# Substitutions in a nanobody against an Mrr domain protein

The target is a restriction endonuclease type IV Mrr domain-containing protein.

Target sequence: MNETDSTRYGPGSPEAMAAAALAEHLGTALRPRRLTLADGTAVEVEAMDAEGTVVAQFVLNGGAVKSTLRNKVAADLFKLVWVRQALVPDARAVLCVSPTVATLLARRGWLAAAARDLRITVVVVQGPGHVEPLTESSGP

Starting nanobody (numbered sequentially along the chain): EVQLQASGGGLVQAGGSLRLSCAASRSLSSFYYMGWYRQAPGKQRELVASITSGDNTYYPDSVKGRFAISRDNAENTVYLQMNSLKPEDTAVYYCNTRTVLGREFWGQGTQVTVSS

All structures and binding effects here are predicted by computation, not measured in a laboratory.

1. Q: Does N56I undermine what the starting design does well? A: No, it is predicted to build on it. In the binder's CDR2, Asn56 only grazes the target's helical Ala86, whereas Ile56 packs against it. A nonpolar side chain plausibly suits alanine's methyl group. This variant becomes the running best.

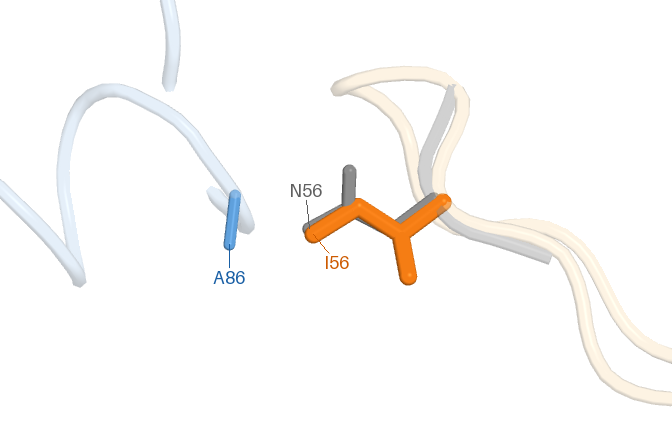
N56I beside target Ala86, with the old side chain gray, the new one orange and target residues blue. In every panel, a dashed line is a polar contact in that particular model; some don't hold up in repeat predictions, and the text doesn't count them.

2. Q: What effect does Y33T have on affinity? A: Predicted affinity drops sharply. The binder's CDR1 Tyr33 rests on Ala38 in a target loop, and with threonine no reliable complex emerges. The short side chain probably cannot replace the ring's broad surface.

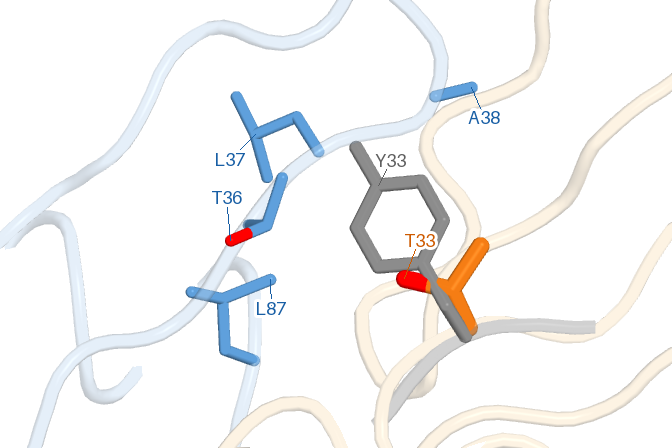
Y33T laid onto the earlier pose, near target Leu37 and Ala38.

3. Q: Does L101I damage the interface? A: No, it is predicted to benefit binding. Leucine and isoleucine at this CDR3 position both lie against Ala50 in a target loop, so the contacts do not explain the gain. Ile101 joins Ile56 in the running best.

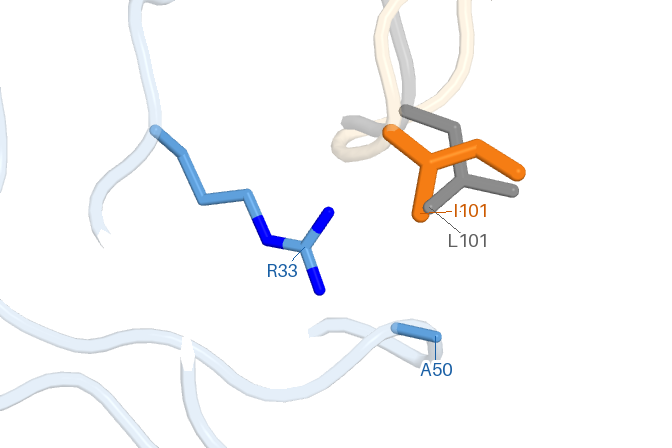
L101I with target Arg33 and Ala50.

4. Q: How would Y33H+V100I change the interaction with the target? A: It is predicted to weaken it greatly. In the running best, Tyr33 covers target Ala38, and CDR3 Val100 sits against target Leu35, Met48, Ala50 and Gly52. The variant has no dependable binding geometry, and this pair alone cannot show which substitution is responsible.

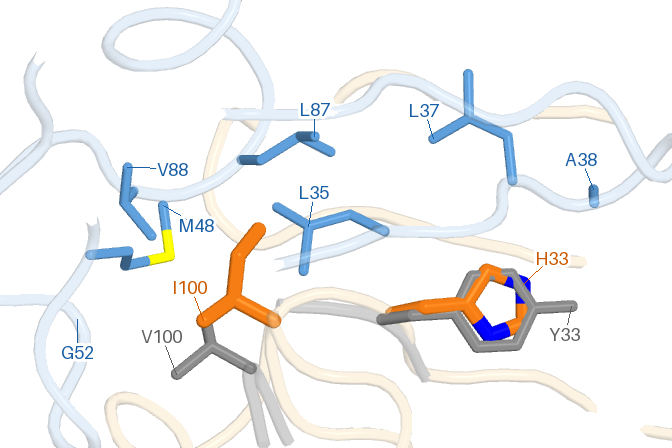
Y33H+V100I laid onto the earlier pose, near target Leu35, Ala38 and Met48.

5. Q: With V100I alone, would the complex be more or less stable? A: About equally stable, by prediction. The binder's Ile100 keeps target Leu35 and Met48, and trades Ala50 and Gly52 for Arg33. Val100 stays. Since the extra carbon is tolerated, the smaller, more polar ring of His33 probably caused the previous variant's loss.

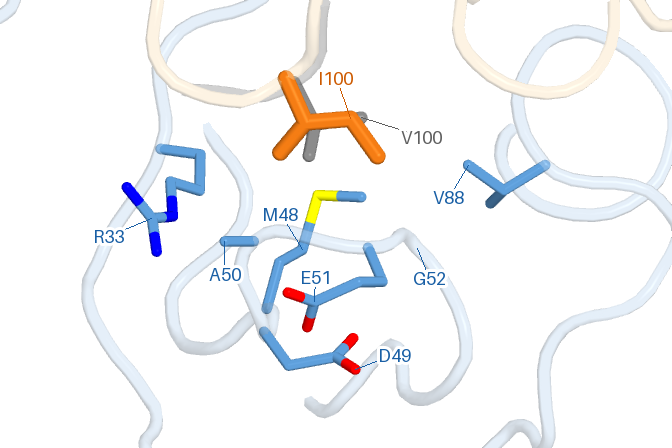
V100I with target Arg33, Met48, Ala50 and Gly52.

6. Q: Would Y32L+I56N be preferred over the running best? A: Yes, it is predicted to bind better. In CDR1, Leu32 keeps tyrosine's packing against target Leu35 and Leu87 but gives up its hydrogen bond to the Thr36 backbone. The restored Asn56 hydrogen-bonds to target Gln85, where isoleucine leaned on Ala86.

Elsewhere, binder Tyr33 gains target Leu37, framework Tyr37 hydrogen-bonds to the target's Ala38 backbone, and framework Leu47 reaches target Asp39. Binder Tyr58 leaves Ala38, and Val100 leaves Leu35 and Ala50. The nanobody seems to settle differently, and neither substitution can be credited alone. The running best now carries Leu32, Asn56 and Ile101.

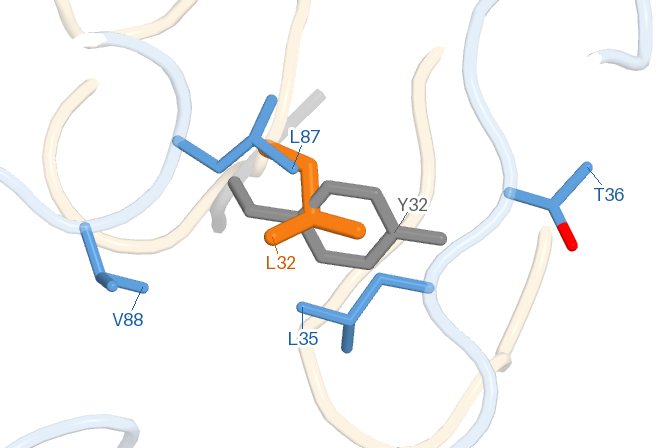
Y32L with target Leu35, Thr36 and Leu87.

7. Q: Does L32M+N56Q undermine what the running best does well? A: Yes, in the prediction it does. Binder Met32 meets target Leu35 and Leu87 just as leucine does, while Gln56 lies against Ala86 and lacks asparagine's hydrogen bond to Gln85. The longer amide may be poorly placed, but either substitution could contribute.

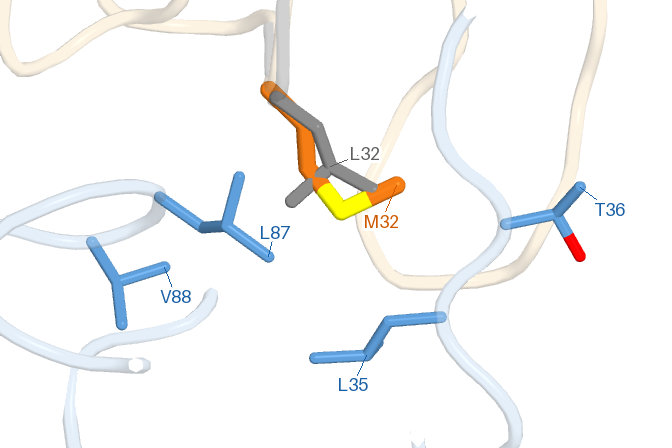
L32M with target Leu35 and Leu87.

8. Q: What effect does S50D have on affinity? A: Computed affinity falls steeply. The binder's CDR2 Ser50 only brushes target Ala38, yet aspartate leaves no credible docked arrangement. A negative charge may be costly at a partly enclosed site near target Asp39.

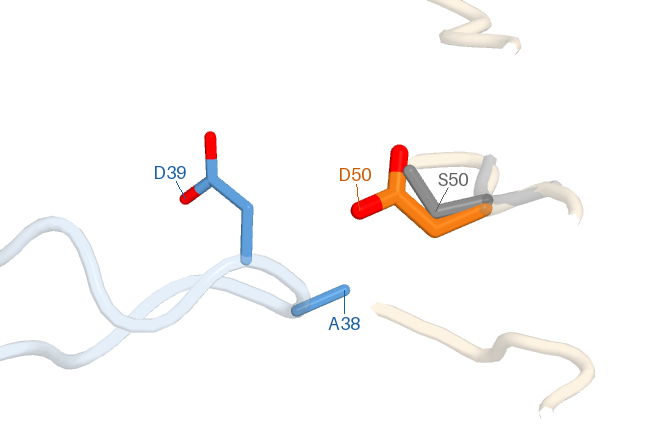
S50D laid onto the earlier pose, near target Ala38 and Asp39.

9. Q: Does G54L damage the interface? A: Yes, predicted binding suffers badly. The backbone of CDR2 Gly54 hydrogen-bonds to target Gln85 and to the Ala86 backbone, and with leucine the placement becomes uncertain. This close approach to the helix probably needs glycine's small size or conformational freedom.

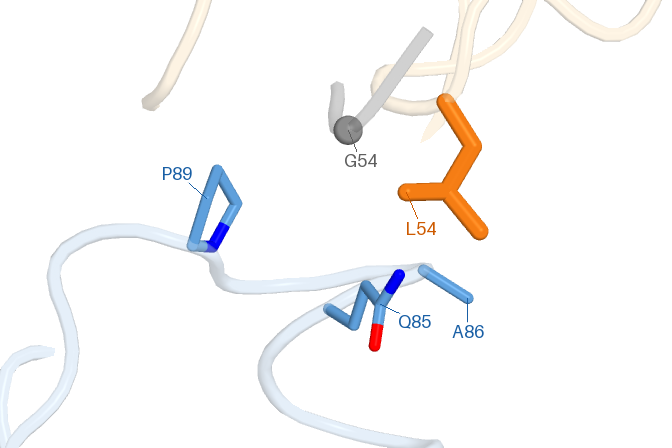
G54L with target Gln85, Ala86 and Pro89.

10. Q: How would T52F+V100Y change the interaction? A: It is expected to weaken it severely. The binder's CDR2 Thr52 hydrogen-bonds to the target's Ala86 backbone and packs against Leu87, while Val100 rests on target Met48 and Gly52. The variant finds no convincing fit. Phenylalanine lacks the hydroxyl, and either ring could crowd the interface, but their effects are not separated.

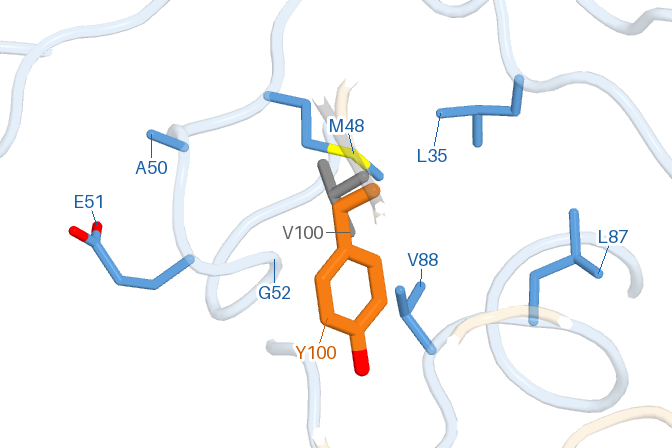
V100Y laid onto the earlier pose, near target Met48 and Gly52.

11. Q: With L32M alone, would the complex be more or less stable? A: Less stable, by prediction. Binder residue 32 touches target Leu35 and Leu87 either way, so the contacts offer no explanation, though flexible methionine may fit less snugly. Met32 could therefore account for some or all of the loss in variant 7.

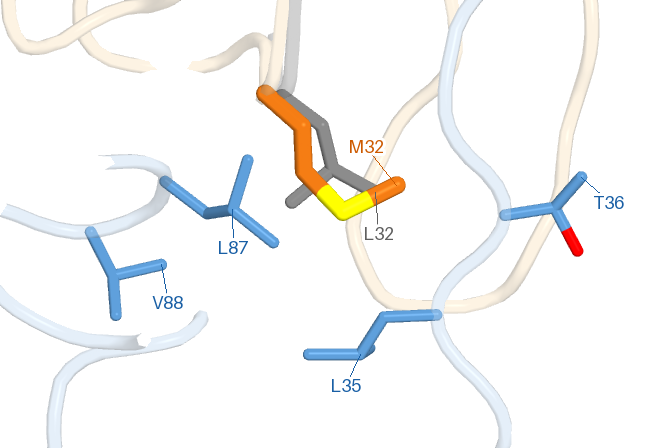
L32M with target Leu35, Thr36 and Leu87.

12. Q: Would Y33V be preferred over the running best? A: No, the running best is predicted to bind better. Binder Tyr33 spans target Leu37 and Ala38, whereas valine only skims Ala38. Binder Tyr58 gains target Asp39, but Ser53 leaves target Leu87, and the hydrogen bonds from binder Tyr37 to Ala38 and Asn56 to Gln85 disappear. The ring appears to help seat its neighbors.

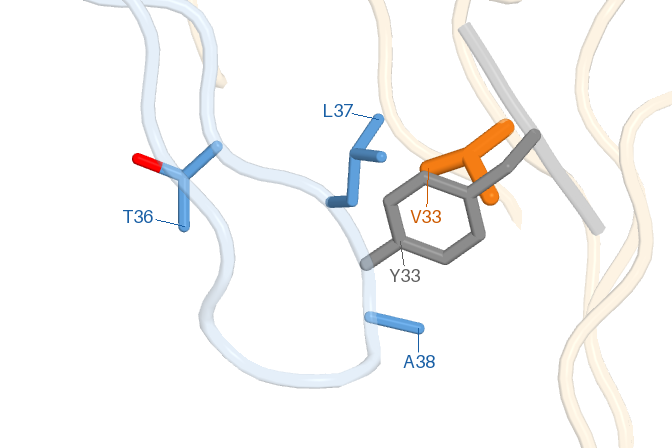
Y33V with target Thr36, Leu37 and Ala38.

13. Q: Does N56K undermine what the running best does well? A: Yes, the predicted loss is large. Binder Asn56 hydrogen-bonds to target Gln85, and lysine yields no trustworthy complex. Isoleucine worked here earlier without that bond, so lysine's length or charge is the likelier problem.

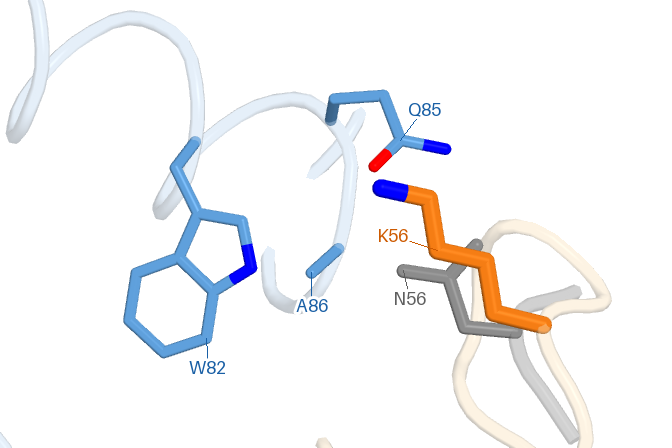
N56K laid onto the earlier pose, near target Trp82, Gln85 and Ala86.

14. Q: What effect does S50N+R98T have on affinity? A: Predicted affinity decreases greatly. Binder Ser50 has only a glancing contact with target Ala38, but CDR3 Arg98 lies along Thr36 in a target strand and hydrogen-bonds to its backbone. No well-defined complex remains. Threonine is probably too short to replace arginine, although Asn50 may also interfere.

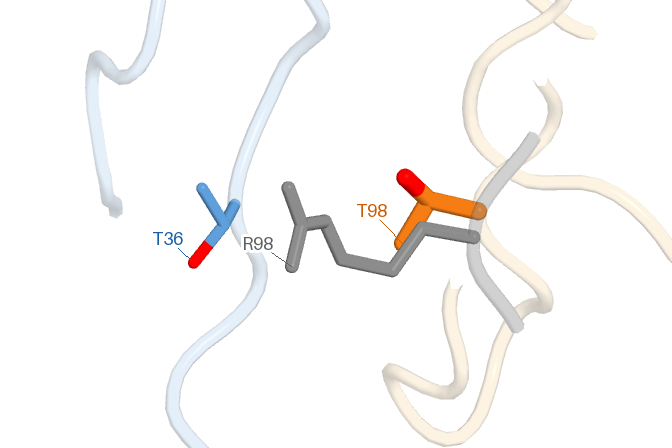
R98T laid onto the earlier pose, near target Thr36.

15. Q: Does R98L damage the interface? A: Yes, modelled binding suffers heavily. This variant changes only binder Arg98, and it too has no reliable placement. Leucine offers nonpolar surface but cannot donate a side-chain hydrogen bond to the target's Thr36 backbone, suggesting that arginine's reach and polar tip matter.

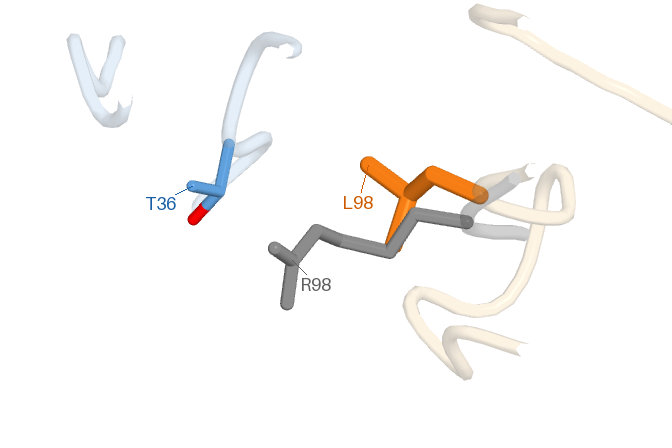
R98L laid onto the earlier pose, near target Thr36.

16. Q: How would L32I+Y33F change the interaction? A: It is predicted to weaken it drastically. Binder Leu32 normally meets target Leu35 and Leu87, and Tyr33 meets Leu37 and Ala38, but the variant cannot be positioned with any certainty. Altered branching, the missing hydroxyl or both could be responsible, however conservative the substitutions look.

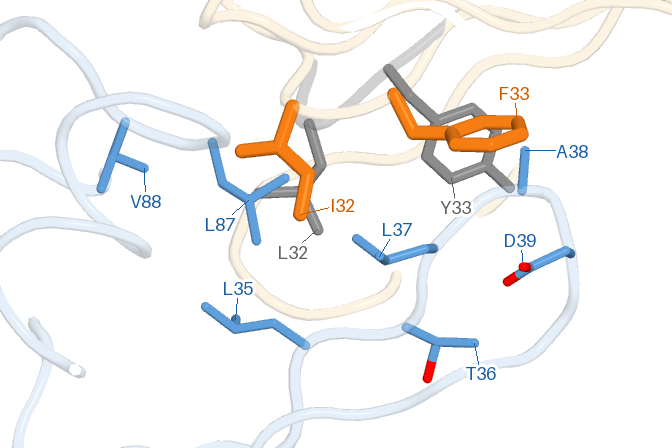
L32I+Y33F laid onto the earlier pose, near target Leu35, Leu37, Ala38 and Leu87.

17. Q: With Y33R+R98Y, would the complex be more or less stable? A: Far less stable, by prediction. The binder replaces the ring covering target Leu37 and Ala38 and the arginine bonded to Thr36, and no credible complex results. Their chemistries are evidently not interchangeable, though the loss cannot be divided between them.

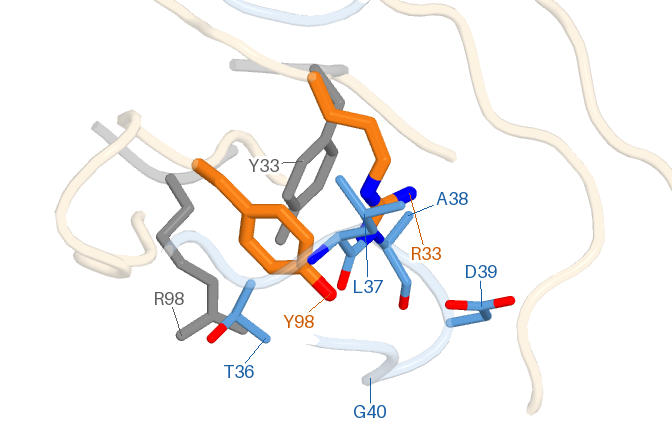
Y33R+R98Y laid onto the earlier pose, near target Thr36, Leu37 and Ala38.

18. Q: Would T52G be preferred over the running best? A: No, the running best is predicted to bind far better. Glycine removes the binder side chain that hydrogen-bonds to the target's Ala86 backbone and packs against Leu87, and the binding geometry becomes unresolved. Threonine's hydroxyl and methyl probably anchor CDR2 to the helix.

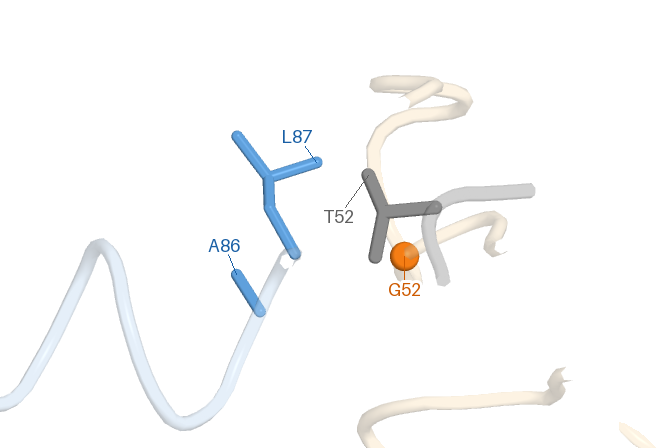
T52G with target Ala86 and Leu87.

The best design overall is variant 6, which differs from the start by Y32L+L101I and is predicted to bind far better.

Final sequence: EVQLQASGGGLVQAGGSLRLSCAASRSLSSFLYMGWYRQAPGKQRELVASITSGDNTYYPDSVKGRFAISRDNAENTVYLQMNSLKPEDTAVYYCNTRTVIGREFWGQGTQVTVSS

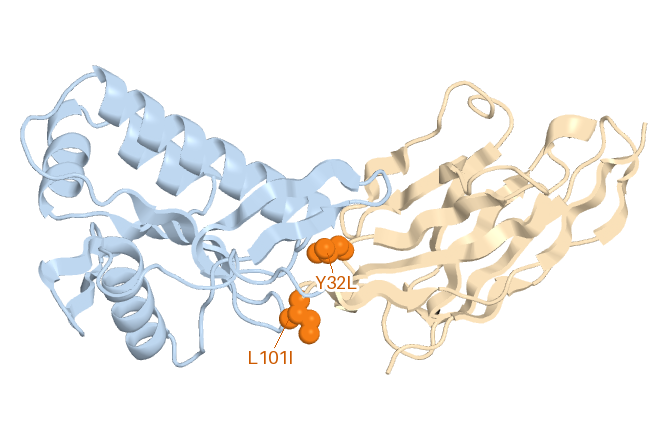
The final complex, with the target pale blue, the binder pale orange and side chains that differ from the start as orange spheres.

Along the target's Leu35 to Asp39 stretch, the predictions favor binder Leu32 against Leu35 and nearby Leu87, Tyr33 over Leu37 and Ala38, and Arg98 hydrogen-bonded to the Thr36 backbone. Framework Tyr37 and Leu47 support the contact at target Ala38 and Asp39.

At the target's Gln85 to Pro89 segment, they favor a compact CDR2: Thr52 and Gly54 for hydrogen bonds, Ser53 for packing, and Asn56 alongside Leu32, although Ile56 does better with Tyr32. Near target Met48 and Ala50, they favor branched nonpolar side chains, with valine or isoleucine at binder position 100 and isoleucine at 101.

In the binder, the predictions argue against methionine at 32, smaller side chains at 33, aspartate at 50, glycine at 52, bulk at 54, lysine at 56 and replacing Arg98.